# Reading the interface between a minibinder and a YD repeat protein

Our starting design is an 85-residue minibinder that lays two strands alongside strands of its target, a YD repeat-containing protein from Actinomadura soli, and rests a helix against the target's sheet.

Target sequence: MVASSTRPRRLTSKLQGCLTLTSHGGYTLADPYSARTLHFPAPGEETGWSRLPLTAVTDRNGNRIDLVYEDQILTEVRHSGGYRILVDTAPTDTGDRRITALRTPDGTVLVRFGYDDAGDLTEVYDSSNVPQRFSYDDEHRLTGWVDRKGHAASAPPQP

Starting design: MIEIRLNMKPTTVDNDGDVRDVTLEGSAVLDDDDPSVDFSLSSSDDDGGFDVSDLLSLLFSALDFGSDLFPFPNLDVSISVRRRR

All structures and binding changes here are computed predictions, not measurements.

The binder's strand 4 pairs with target residues 13 to 21, and its strand 5 region with target residues 50 to 54. From the helix, binder Phe60 reaches target Arg36, Val57, Thr58, Asp59 and Ile65.

Each trial modifies the parent sequence, the best design so far. Residues belong to the binder unless marked as the target's.

## Trial 1: p.Ile4Gly + p.Asp64Tyr

Do these replacements strengthen or weaken the complex?

Prediction: They weaken it greatly.

In the parent, Ile4 in strand 1 touches target Leu19, and helix residue Asp64 hydrogen-bonds to target His79. The variant cannot be placed reliably, but glycine may loosen the strand, and tyrosine may disrupt that bond.

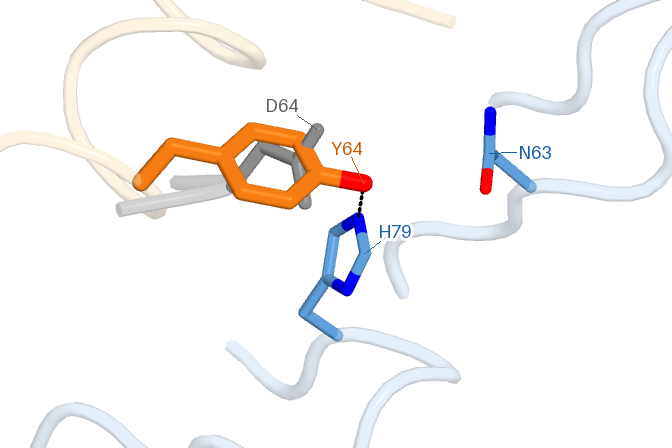
Binder p.Asp64Tyr, old side chain gray and new orange, with target Asn63 and His79 in blue. Each close-up shows one of several predicted models, with close polar atoms joined by dashes; the discussion ignores those that don't recur across predictions.

## Trial 2: p.Pro35Val + p.Leu41Val + p.Phe65Asp

Is this variant worse at binding than the parent sequence?

Prediction: Yes, much worse.

Pro35 and Leu41 originally make backbone bonds to target Leu21 and Leu15, while loop residue Phe65 meets target Ile85. No dependable pose emerges, though a charge beside that isoleucine is plausibly costly.

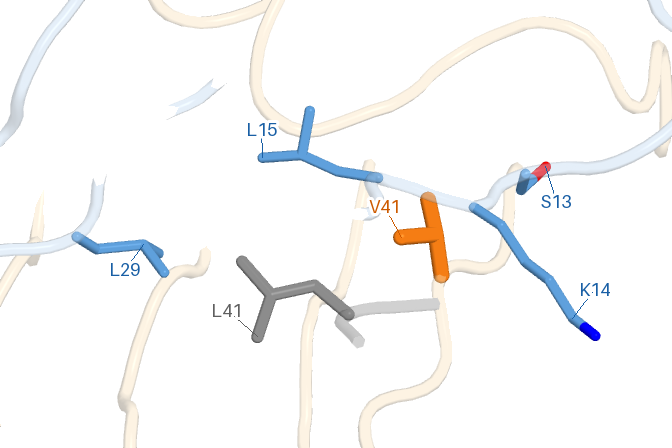
p.Leu41Val, overlaid on the parent's pose, near target Leu15 and Leu29.

## Trial 3: p.Ser53Asn + p.Ile79Tyr

Is the effect on affinity enhancing, neutral or detrimental?

Prediction: Strongly detrimental.

The parent's Ser53 only grazes the target, whereas Ile79 in strand 5 nestles among target Tyr27, Phe40 and Leu52. Tyrosine may not fit there, although the variant's placement is too uncertain to tell.

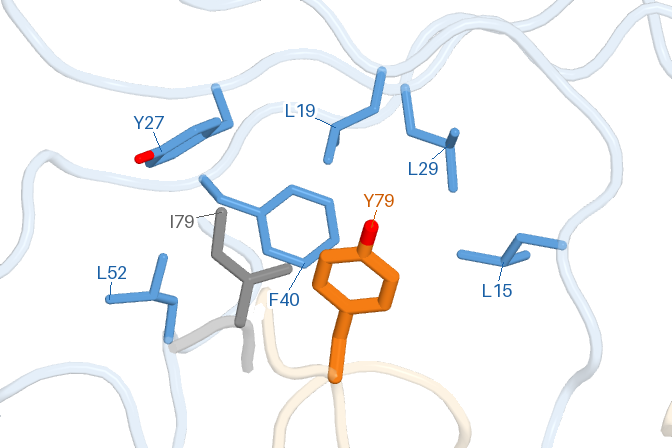
p.Ile79Tyr with target Tyr27, Phe40 and Leu52.

## Trial 4: p.Val37Tyr + p.Ser53His + p.Ser80His

Does this trio tighten or loosen binding?

Prediction: It loosens it.

Rings replace Val37 against target Leu19, Ser53 near target Leu15, and Ser80 against target Trp49. Crowding is possible, but there is no trustworthy structure to confirm it.

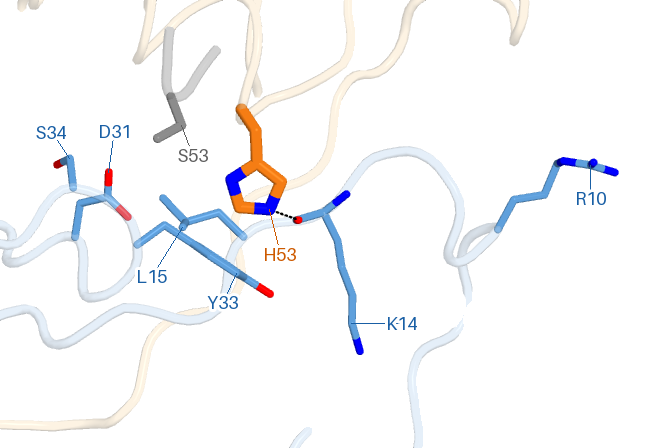
p.Ser53His near target Leu15, Asp31 and Tyr33.

## Trial 5: p.Phe39Met + p.Val52Leu

Does this variant bind less well than its parent?

Prediction: No, far better. It becomes the parent sequence.

Met39 retains strand 4's backbone bond to target Gly17 and its contact with target Leu19. Helix position 52 moves from target Ser13 and Leu15 to target Leu29, Asp31 and Leu38, while binder Leu56 and Ser57 gain target Arg36. Flexible methionine and longer leucine may together seat the helix better; neither is tested alone.

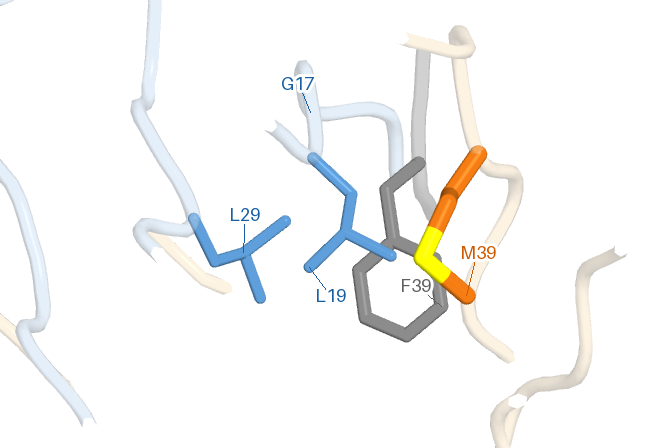
p.Phe39Met with target Gly17, Leu19 and Leu29.

## Trial 6: p.Phe65Thr + p.Ser80Tyr

How would you classify this pair: enhancing, neutral or detrimental?

Prediction: Detrimental.

Tyr80 keeps target Trp49 and adds target Arg51, but Thr65 loses the phenylalanine's hold on target Ile85. The lost hydrophobic packing probably outweighs the gain.

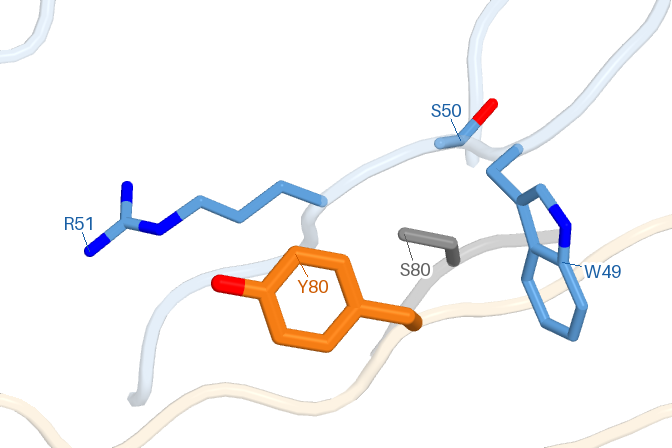
p.Ser80Tyr beside target Trp49, Ser50 and Arg51.

## Trial 7: p.Ser36Ala + p.Asp76Lys

Is the complex stronger or weaker with these replacements?

Prediction: Weaker.

Ala36 touches target Thr20 as serine does. Loop position 76, however, loses its salt bridge to target Arg51, and the binder shifts. Placing lysine near arginine is the likelier cause.

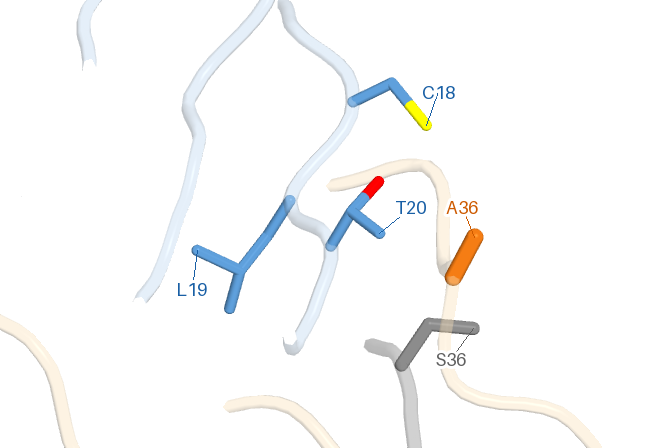
p.Ser36Ala beside target Cys18, Leu19 and Thr20.

## Trial 8: p.Pro35Asp + p.Met39Val + p.Asp47Phe

Is this a poorer binder than the parent sequence?

Prediction: Yes, poorer.

Positions 35 and 39 keep their backbone bonds, and loop position 47 stays peripheral. Binder Leu52 trades target Leu38 for target Leu15, hinting that the shorter Val39 alters nearby packing, but the contacts offer no clear cause.

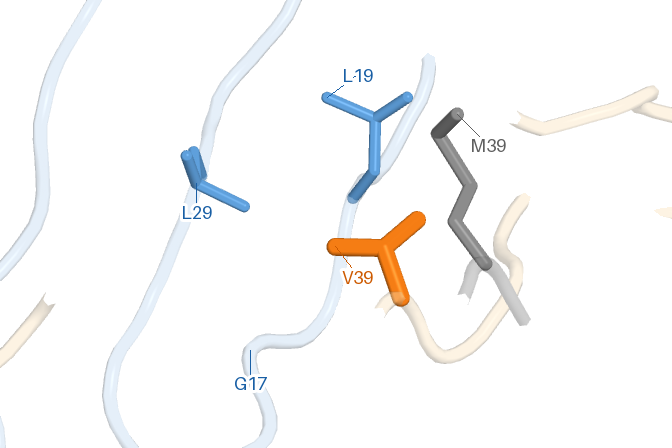
p.Met39Val with target Gly17, Leu19 and Leu29.

## Trial 9: p.Phe50Ile + p.Asp51Tyr + p.Arg82Gln

Are these replacements enhancing, neutral or detrimental for affinity?

Prediction: Severely detrimental.

Gln82 adds a hydrogen bond to target Trp49. Just before the helix, though, position 51 switches from target Leu15 to target Lys14, and binder Leu52 loses target Leu29 and Leu38. The altered loop may unseat the helix's first turn.

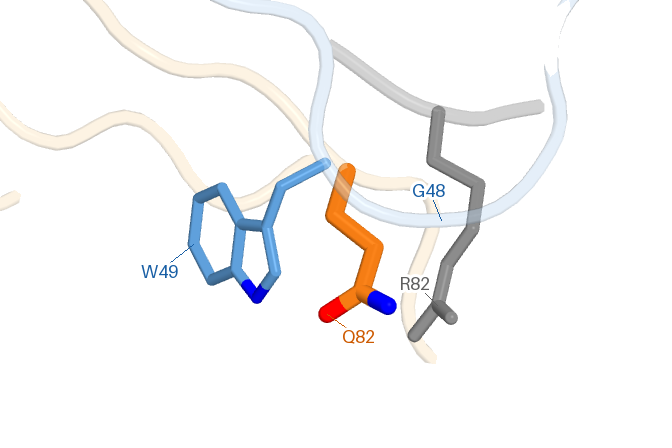
p.Arg82Gln beside target Gly48 and Trp49.

## Trial 10: p.Val37Met + p.Met39Phe + p.Leu59Val

Does this combination strengthen or weaken the complex?

Prediction: It weakens it sharply.

Phe39 touches more of the target than methionine does, yet Met37 gives up valine's packing against target Leu19. In the helix, position 59 moves from target Val57 to target Ile65, and Ser57 loses its bond to target Arg36. Strand and helix may fit together less well.

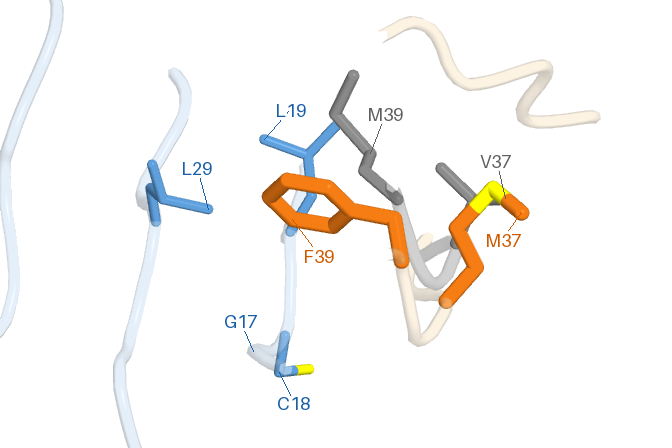
p.Met39Phe + p.Val37Met with target Gly17, Cys18, Leu19 and Leu29.

## Trial 11: p.Arg5Pro + p.Phe60Tyr

Does binding fall below that of the parent sequence?

Prediction: Yes, far below.

The parent's Arg5 lies against target Trp49. Proline removes a backbone hydrogen-bond donor and could distort strand 1, while tyrosine brings a hydroxyl into Phe60's site. Without a reliable pose, either could be responsible.

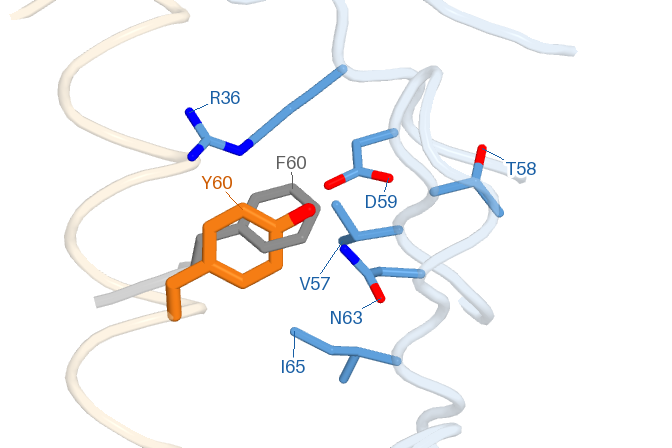
p.Phe60Tyr among target Arg36, Val57, Asp59 and Ile65.

## Trial 12: p.Leu41Ala + p.Phe60Trp

Would you call this pair enhancing, neutral or detrimental?

Prediction: About neutral. The parent sequence stays.

Ala41 loses both packing and backbone pairing with target Leu15. Trp60 keeps phenylalanine's partners and adds target Asn63. The site seems to accept a larger ring, and gain and loss may cancel.

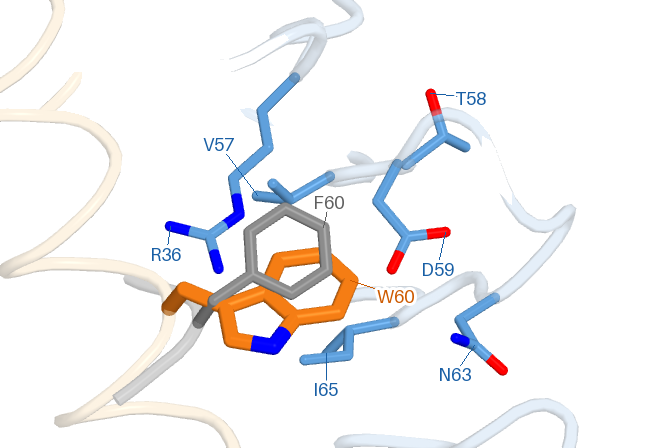
p.Phe60Trp among target Arg36, Val57, Asn63 and Ile65.

## Trial 13: p.Leu6Ile + p.Asp46Glu + p.Phe50Thr

Do these replacements tighten or loosen binding?

Prediction: They tighten it. All three join the parent sequence.

Position 6 still only brushes target Leu29, and position 50 has no lasting contact before or after. Glu46 now approaches target Arg7 and Arg9, and Ser53 gains a hydrogen bond to target Asp31. Charge attraction and a more polar loop may help, but the direct contacts explain little.

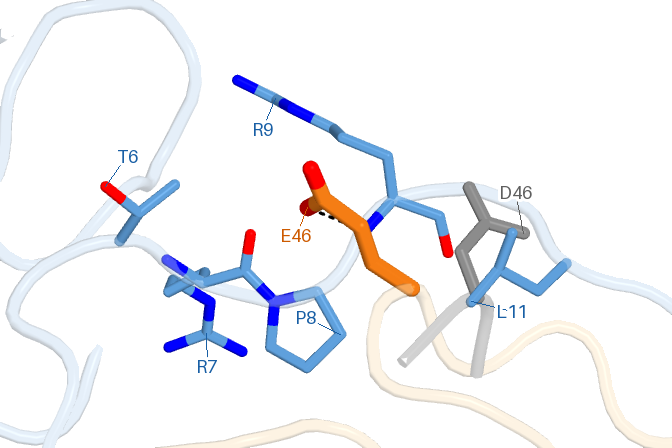
p.Asp46Glu near target Arg7 and Arg9, with the parent overlaid on the variant's pose.

## Trial 14: p.Asp45Asn + p.Asp47Leu + p.Ile79Leu

Is this variant worse at binding than its parent?

Prediction: Yes, much worse.

Leu79 keeps the backbone bond to target Leu52 but loses isoleucine's packing against it. Two negative charges also vanish from the loop near the target's arginine-rich N-terminal stretch. Both shape and charge could matter.

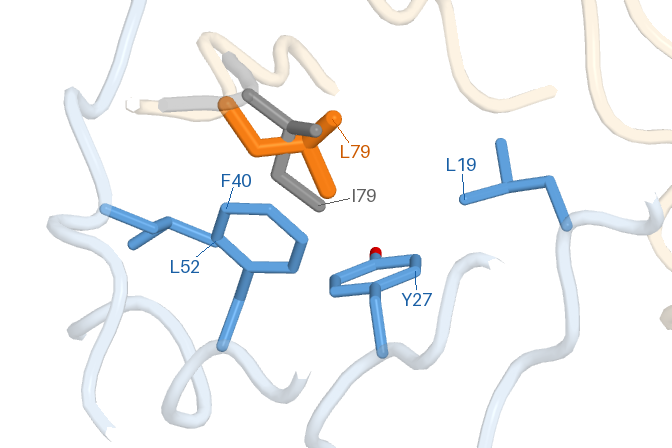
p.Ile79Leu with target Leu19, Tyr27, Phe40 and Leu52.

## Trial 15: p.Glu3Asp + p.Leu59Met + p.Val81Met

Enhancing, neutral or detrimental: where does this trio belong?

Prediction: Strongly detrimental.

Asp3 still meets target Trp49, Met81 keeps valine's partners, and position 59 remains marginal. Met8 loses target Leu38, but such small differences do not explain so large a drop.

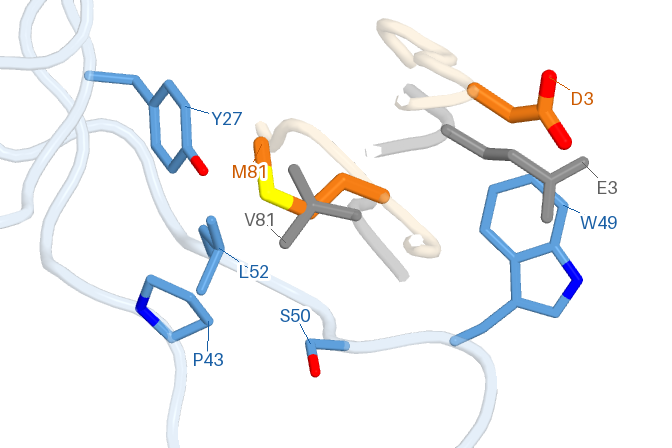
p.Val81Met + p.Glu3Asp with target Tyr27, Pro43, Trp49 and Leu52.

## Trial 16: p.Asp38Ile + p.Pro73Val

Does this pair make the complex stronger or weaker?

Prediction: Weaker.

Ile38 sits closer to target Gln16 and Cys18. Val73 keeps proline's backbone bond to target Ile99 and its contacts with target Phe113 and Leu121, but no longer hydrogen-bonds to target Tyr115. Proline's rigidity may hold this loop in shape.

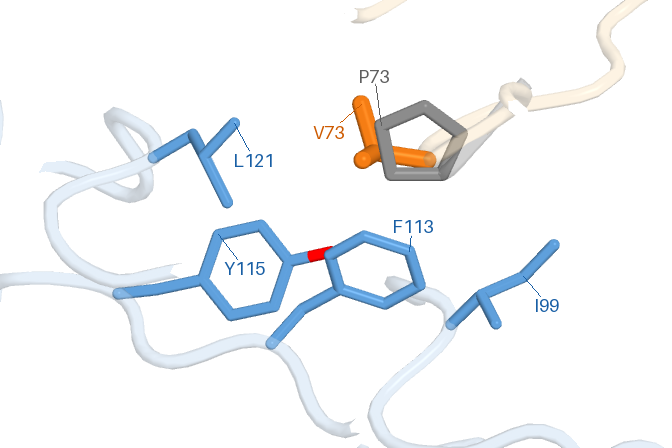
p.Pro73Val among target Ile99, Phe113, Tyr115 and Leu121.

## Trial 17: p.Leu41Met + p.Asn74Glu

Does this variant bind worse than the parent sequence?

Prediction: Yes, worse.

Met41 keeps its backbone bond and adds packing against target Leu15 and Leu29. Glu74, despite its complementary charge, loses asparagine's contact with target Arg98, which may cost more than methionine gains.

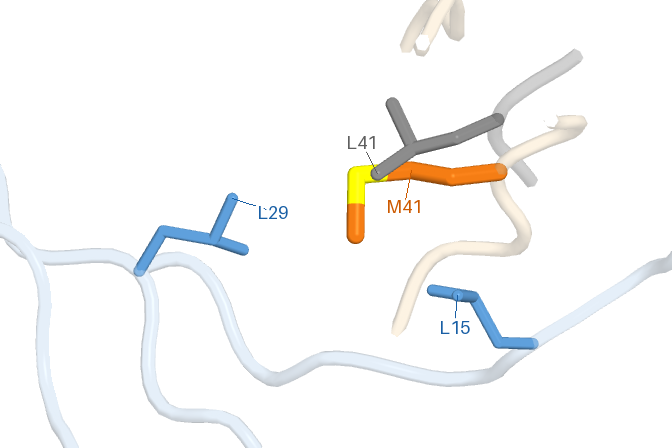
p.Leu41Met with target Leu15 and Leu29.

## The resulting design

The best design carries p.Leu6Ile + p.Phe39Met + p.Asp46Glu + p.Phe50Thr + p.Val52Leu. Its interface is modelled with confidence, and it is predicted to bind far better than the start.

Final sequence: MIEIRINMKPTTVDNDGDVRDVTLEGSAVLDDDDPSVDMSLSSSDEDGGTDLSDLLSLLFSALDFGSDLFPFPNLDVSISVRRRR

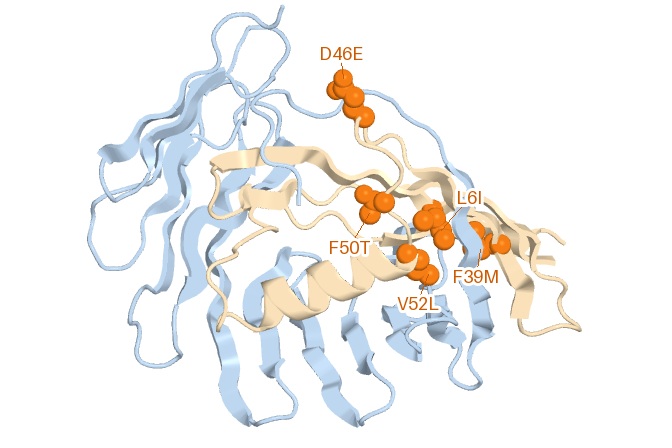
The final complex, target pale blue and binder pale orange, with side chains changed from the start as orange spheres.

## What does this target want from a binder?

The predictions favor backbone pairing along two target strands, supported by closely fitting hydrophobic side chains. Binder Val37 and flexible Met39 cover target Leu19, while branched Ile79 and Val81 meet target Tyr27 and Leu52.

On the helix, they favor leucine at 52, an aromatic ring at 60 (phenylalanine, perhaps tryptophan), and serines at 53 and 57 that bond to target Asp31 and Arg36. In the loops, they favor hydrophobic Phe65, rigid Pro73, neutral Asn74, and acidic Asp76 facing target Arg51.

They argue against glycine or proline in strand 1, polar residues at 65, a positive charge at 76, and reshaping 37 or 79. Since every trial combines replacements, each preference is an inference. Extra contacts at one position often accompany weaker predicted binding, so always check what is lost elsewhere.